# Side-chain edits in a minibinder against a Kineosporia SRPBCC family protein

A loop histidine, set between two acidic residues and near a hydrophobic helix face, marked the binding site on the target, an SRPBCC family protein from Kineosporia. All structures were generated computationally, and the effects on binding were predicted from them rather than measured.

Target sequence: MPEYQRSLTIAAAPDELFDYLSRVENLPKYFSGLSEAHGATGGEIHVTAVEPPEATESGKPEKVESNASFEVDADQRAIRWGTPALNDHDYGGRLQVTPEGDGARLAVTLHTEHDAPDVINAGIDETLRNVERLVTQKPDLQN

Starting binder, 87 residues: MEEEELARRLVRAFFRFRLSESELRRIIEDVARGKSPERVYRIVLRLALAFGRWYFVYALLSGKLRASEEEKREFAEFLEEFRRRNR

The predicted pose of the binder on its target:
Amino acid sequence: MPEYQRSLTIAAAPDELFDYLSRVENLPKYFSGLSEAHGATGGEIHVTAVEPPEATESGKPEKVESNASFEVDADQRAIRWGTPALNDHDYGGRLQVTPEGDGARLAVTLHTEHDAPDVINAGIDETLRNVERLVTQKPDLQN
Amino acid sequence: MEEEELARRLVRAFFRFRLSESELRRIIEDVARGKSPERVYRIVLRLALAFGRWYFVYALLSGKLRASEEEKREFAEFLEEFRRRNR
């Protein structure tokens, strides 16, 4: 099963970067497509997304809600997310923060059956750059 | 206009059926023969790249199940009809 990993060194303290990423209310800020995210029981979160018109059969934006796992490991500065329940091993992701120089390295790993390296790696790189902008407070820069 | 319709259906199939990038190229070359398959591929790739930043959410929301056999059959019928019209 394909696994995709990209990373970026960010000029932010590792604990500050990790704390930002681990707060559920920040997910819509760096996961493009989410409009809401809330904590739920049992280590799950409830998310709301708006499917873009290019992806819907109707050609109109469509609102979708789902639960997802969102597991925070503060000792390792790692976060895992994915679909809940038994079949969820066919999709999942991980954020890993490690100190590097005066800043932090953020690694994103995506686990999926989809063999689409150009599209997936570009999406991961955009997510990494979005996090960098948010935590270094450069909101006027767009990639 | 027909190229944009093909491209949208191919982008949806790319994500719904989890087509590989090489499978996607092969389908485009087969369906668009006698036209500009490279142009169709560039449109599909641009749409897929723009959609790719949404990929984390899309796969999460619909990632438990693959497309049904009926959806696959409908897509195959679309490709056959598209090929027939463009001969």

The binder met this histidine, target H114, with helix 1, the following loop and helix 3. Each mutant was compared with the baseline, the best design up to that point. All edits were in the binder.

(1) The predicted binding change for A48→F + W54→N was a decrease. In helix 3, W54 had lain against target G33 and V50–P52 and hydrogen-bonded to the V50 backbone, whereas N54 reached only G33. F48 made fuller contact with target V119. Losing the broad indole probably outweighed that gain, although the edits were not separated.

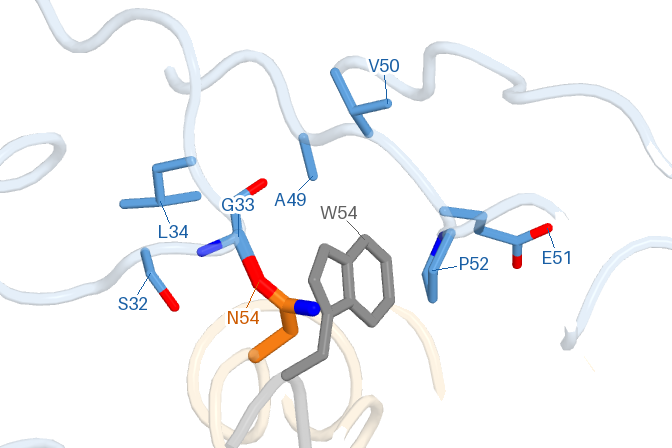
W54→N beside target G33 and V50–P52, with the old side chain gray, the new one orange and target residues blue. Dashes in these pictures mark polar contacts in a single prediction; the discussion ignores those that don't recur across predictions.

(2) L19→H + W54→Y likely made the modelled binding looser than the baseline's. Loop position 19 lost its backbone hydrogen bond to target H114. Y54 touched target S32, G33 and P52 but gave up V50 and E51, suggesting that a smaller aromatic covered this surface poorly. Either edit could have been responsible.

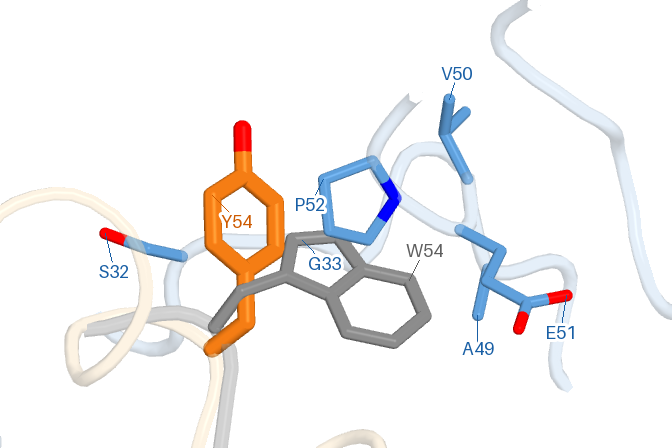
W54→Y beside target S32, G33 and V50–P52.

(3) Carrying F15→S + L19→A, the binder was predicted to be far weaker than the baseline. F15 in helix 1 had rested on target V119, and the L19 backbone had bonded to target H114. The mutant could not be placed reliably, so its contacts were unknown. Removing two large hydrophobic side chains may have unsettled the helix–loop junction.

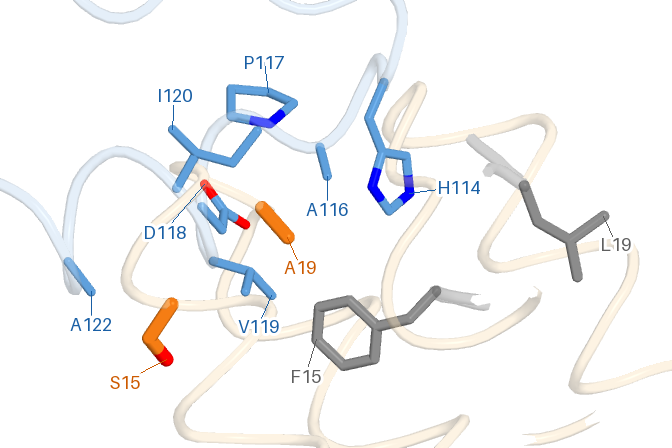
F15→S + L19→A, laid onto the earlier design's pose near target H114, A116 and V119.

(4) For R53→Q, the computed change in binding was negligible. R53 in helix 3 had formed a salt bridge with target E126, and Q53 instead hydrogen-bonded to target E126 and S32. Neutral polar contacts apparently substituted for the charge pair. The edit was not kept.

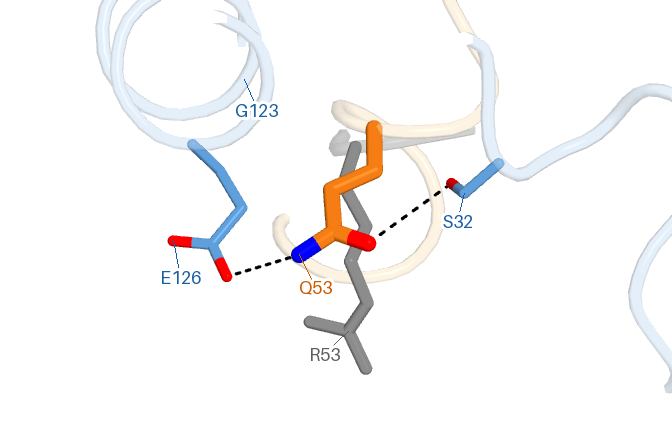
R53→Q with target S32, G123 and E126.

(5) L45→R was expected to make the binder tighter than the baseline. L45 in helix 3 had no lasting target contact, whereas R45 formed a salt bridge with target D118. That aspartate also lay near binder E21, so the positive charge plausibly offset their repulsion. This mutant became the baseline.

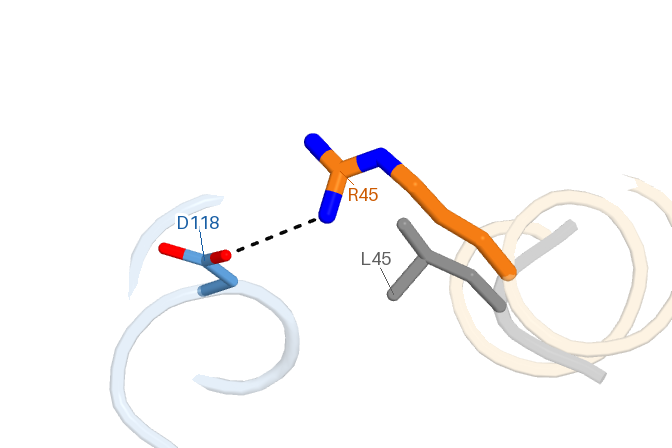
L45→R with target D118.

(6) With F14→N, predicted binding was far weaker than the baseline's. F14 in helix 1 had covered target H114, A116 and V119, with its backbone bonded to H114. N14 only grazed the histidine, and binder L19 lost its bond to it. A small polar amide seemed a poor match for this largely nonpolar patch.

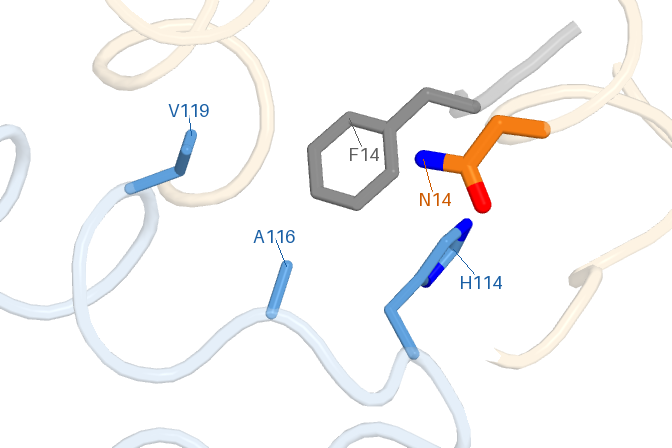
F14→N with target H114, A116 and V119.

(7) The prediction for L65→F was essentially no change in binding. Loop residue L65 had touched target E51, and F65 reached target V64 as well, while binder L60 left target G82. The larger ring apparently offered no net benefit, and L65 was retained.

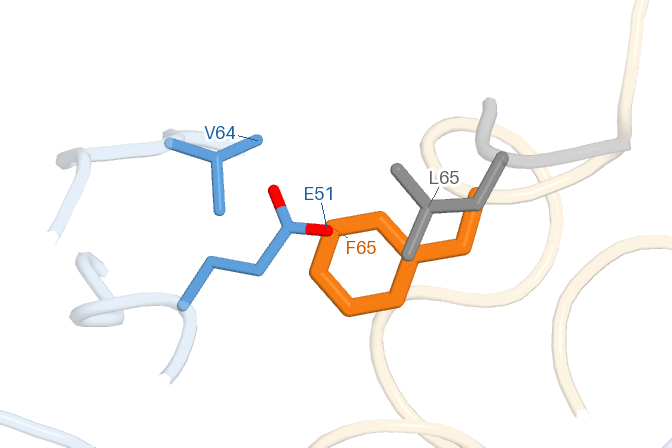
L65→F with target E51 and V64.

(8) V57→K + L65→F likely loosened the modelled binding. V57 in helix 3 had nestled against target F31, G33 and L34. K57 kept F31 and hydrogen-bonded to target S32, but lost the other two. Position 65 shifted from target E51 to A55. Because L65→F alone had been neutral, a charge in hydrophobic surroundings was the likelier cause.

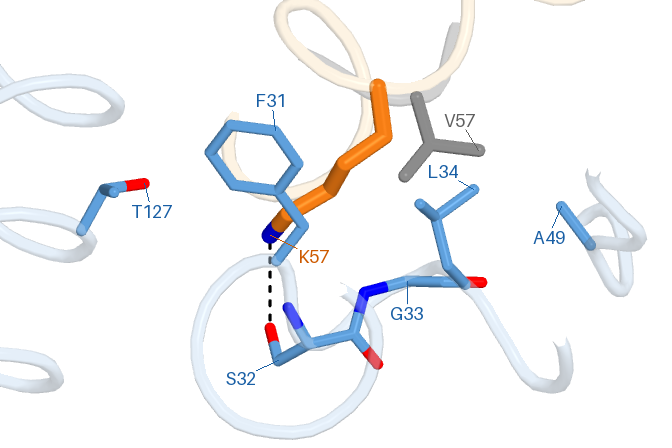
V57→K with target F31, S32, G33 and L34.

(9) Carrying E21→H, the binder was computed to be weaker than the baseline. E21 in helix 2 had made a backbone-to-backbone bond with target D115 and hydrogen bonds to the backbone of target D118 and V119. H21 merely brushed D115. The carboxylate had probably capped the start of the target helix, which was worth more than its repulsion from D118 cost.

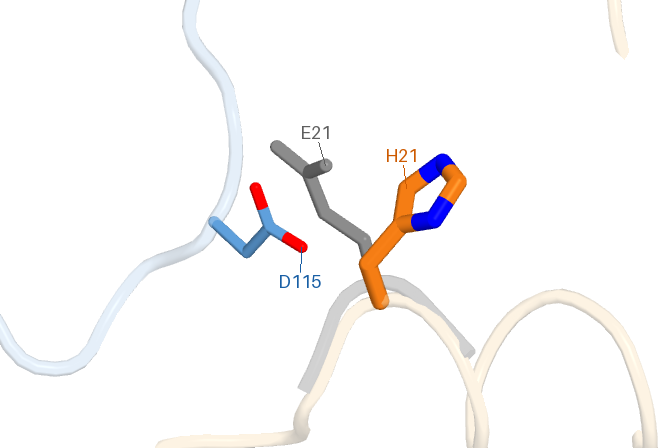
E21→H near target D115, with the old binder laid onto the new pose.

(10) The predicted effect of R18→V was a decrease in binding. Loop residue R18 had formed salt bridges with target D90 and E113 and leaned on H114. V18 made no persistent contact, and the bond from binder L19 to target H114 disappeared. Valine presumably lacked both the reach and the charge for this acidic patch.

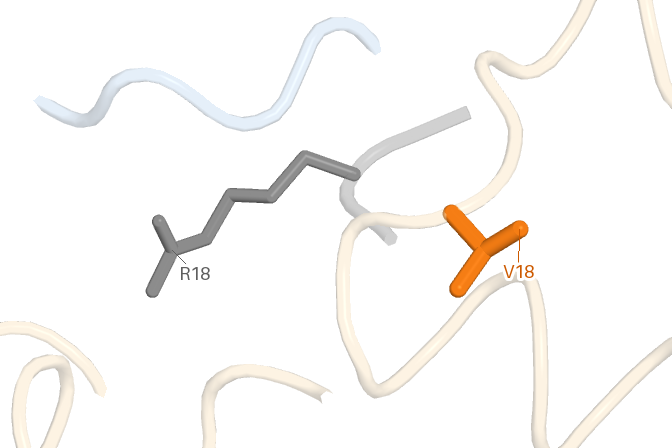
R18→V, with the old binder laid onto the new pose and no target residue near enough to draw.

(11) F14→I was expected to leave the binder looser than the baseline. Unlike phenylalanine, I14 only skimmed target H114 and A116 and missed V119, and binder L19 again lost its hydrogen bond. The penalty was smaller than with asparagine, suggesting that hydrophobicity replaced part of the ring's contribution.

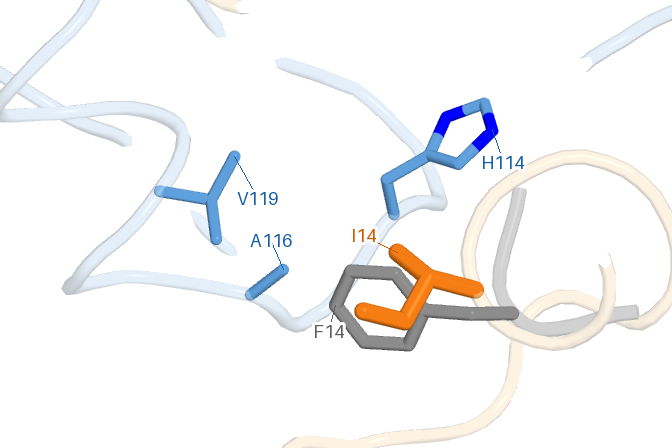
F14→I with target H114, A116 and V119.

(12) With R12→K + L61→S, the binder was predicted to be weaker than the baseline. R12 in helix 1 had bonded to the backbone of target T56 and lain along E57, whereas K12 scarcely reached E57. In helix 3, S61 lost leucine's contact with target V64. Either shorter side chain could have accounted for the result.

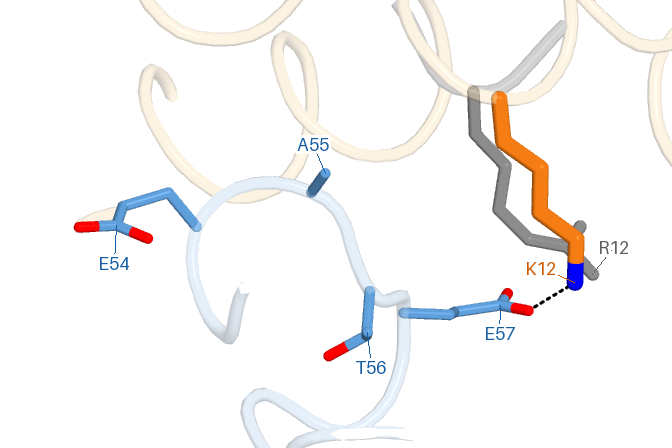
R12→K beside target E54–E57.

(13) The computed binding change for R12→N + F14→G was a large decrease. Position 12 exchanged its contacts with target T56 and E57 for a bond to the A55 backbone. G14 kept only marginal contact with target H114, and binder E21 lost its bond to target D118. Ring removal fitted the earlier losses at position 14, but its share was not isolated.

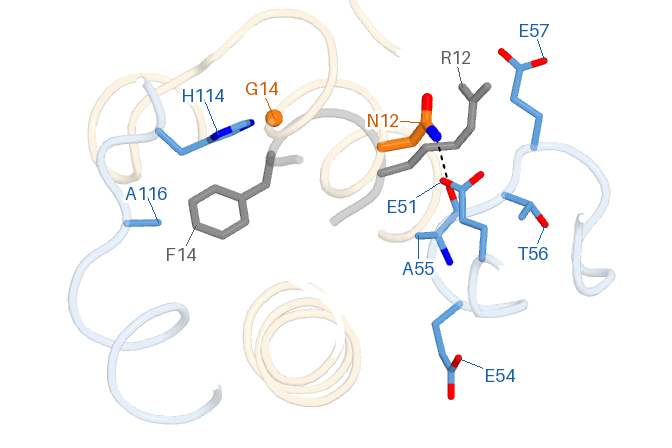
R12→N + F14→G with target A55–E57, H114 and A116.

(14) F14→H likely made the modelled binding far looser than the baseline's. H14 still lay on target H114 and A116 but lost V119, and neither binder position 14 nor L19 kept its backbone bond to H114. A flat ring alone appeared insufficient without phenylalanine's size and nonpolar character.

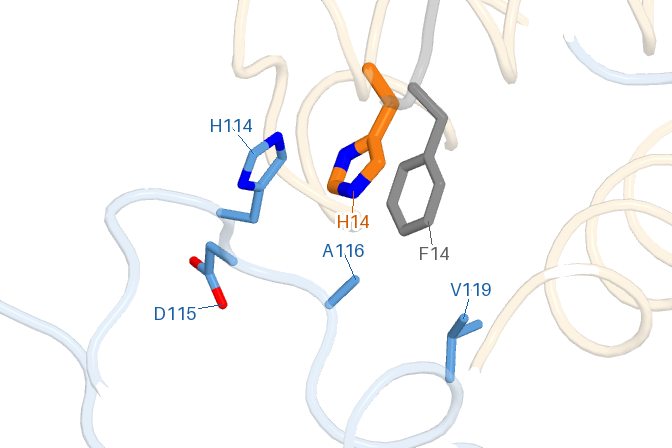
F14→H with target H114, D115, A116 and V119.

(15) Carrying F51→L, the binder was predicted to be stronger than the baseline. F51 in helix 3 had contacted target P52 and A55, whereas L51 met P52 and E54. Binder Y55 also regained its packing against target H114. The smaller hydrophobic side chain may have let the helix settle more comfortably. The edit joined R45 in the baseline.

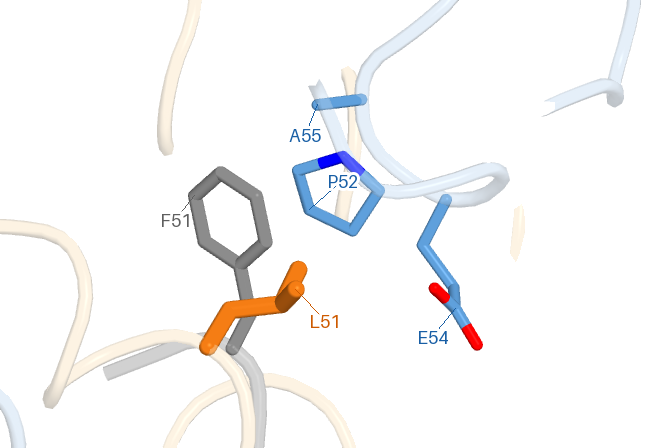
F51→L with target P52, E54 and A55.

(16) For V11→M, the predicted change was a large decrease in binding. V11 in helix 1 had lightly touched target E54, and M11 pressed more fully against it. No other contact changed, so the contacts did not explain the loss.

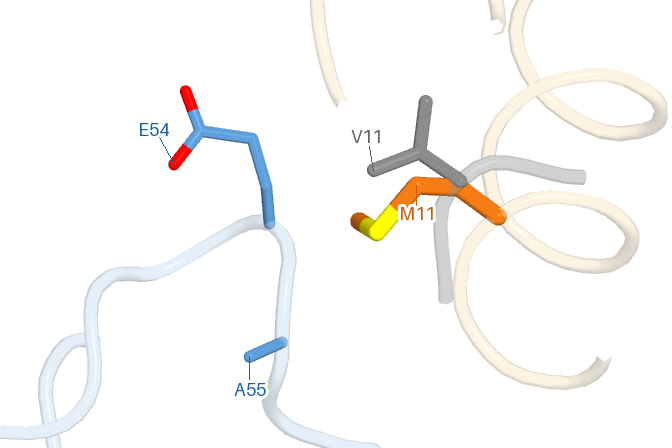
V11→M with target E54 and A55.

(17) L19→T was expected to loosen binding relative to the baseline. T19 preserved the backbone hydrogen bond to target H114, leaving no explanation at the interface. Leucine may have supported the loop from within the binder.

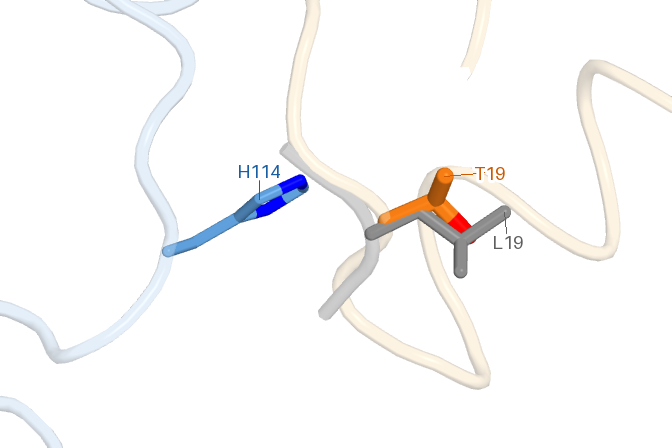
L19→T with target H114.

(18) With P37→A + Y58→M, the binder was computed to be stronger than the baseline. Both positions lay in helix 3, and neither P37 nor A37 engaged the target. M58 touched target Y91 more lightly than Y58 had, while binder R16 gained contacts with target T56 and E57. These changes did not clearly explain the gain, and neither edit could be credited alone. Both were carried forward.

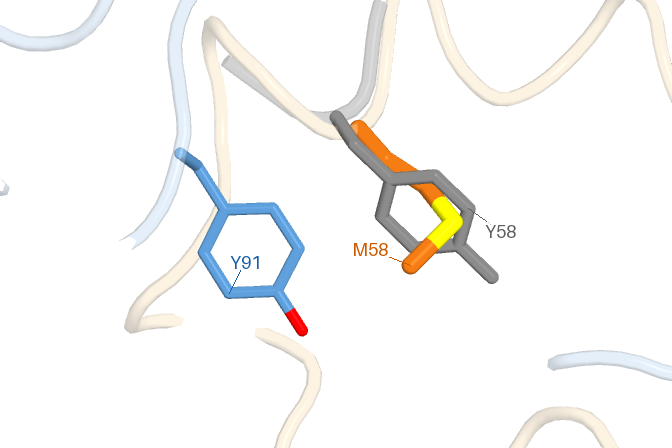
Y58→M with target Y91.

(19) The predicted binding change for L65→F on this baseline was negligible. F65 lost leucine's contact with target E51, and binder L61 and K64 no longer rested on target V64 and S66. These contacts seemed to contribute little, and the edit was not kept.

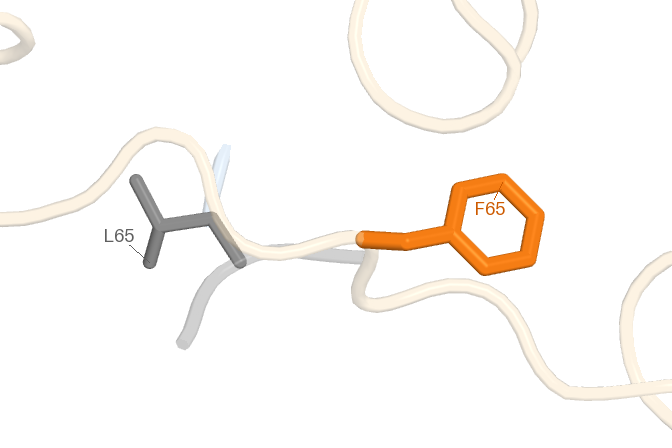
L65→F, with the old binder laid onto the new pose and no target residue within drawing range.

The best design was mutant 18, which carried P37→A + L45→R + F51→L + Y58→M. It was predicted to bind far better than the starting binder, and its interface was modelled with confidence.

Final sequence: MEEEELARRLVRAFFRFRLSESELRRIIEDVARGKSAERVYRIVRRLALALGRWYFVMALLSGKLRASEEEKREFAEFLEEFRRRNR

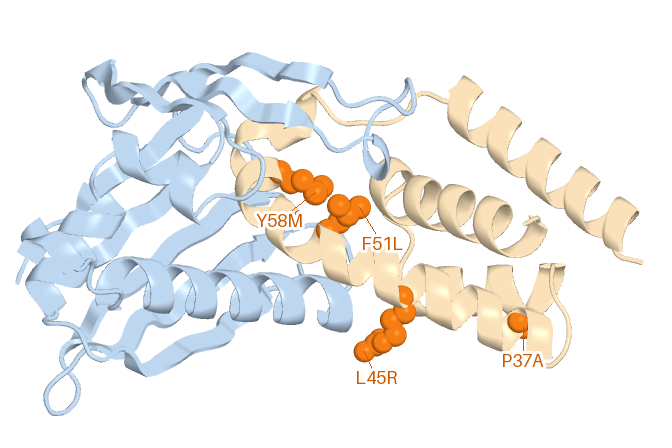
The final complex, with the target pale blue, the binder pale orange and side chains that differ from the start as orange spheres.

Around target H114, the predictions favored a large nonpolar ring at binder position 14, arginine at 18 facing target E113, and leucine at 19. At the start of the adjoining target helix, they favored glutamate at binder position 21 to bond with the backbone and arginine at 45 to pair with target D118.

Along binder helix 3, they favored leucine over phenylalanine at 51. Paired edits gave less direct support for tryptophan at 54 against target V50–P52, a small hydrophobic residue at 57, and A37 together with M58. Binder Y55, F56 and L60 also sat against aromatic and aliphatic target residues but were never varied. Glutamine at binder position 53 and phenylalanine at 65 were tolerated.

The predictions disfavored smaller or polar residues at binder position 14, methionine at 11, valine at 18, threonine at 19 and histidine at 21. They also argued against lysine at 57, and against shortening F15 and L19, or R12 and L61, together.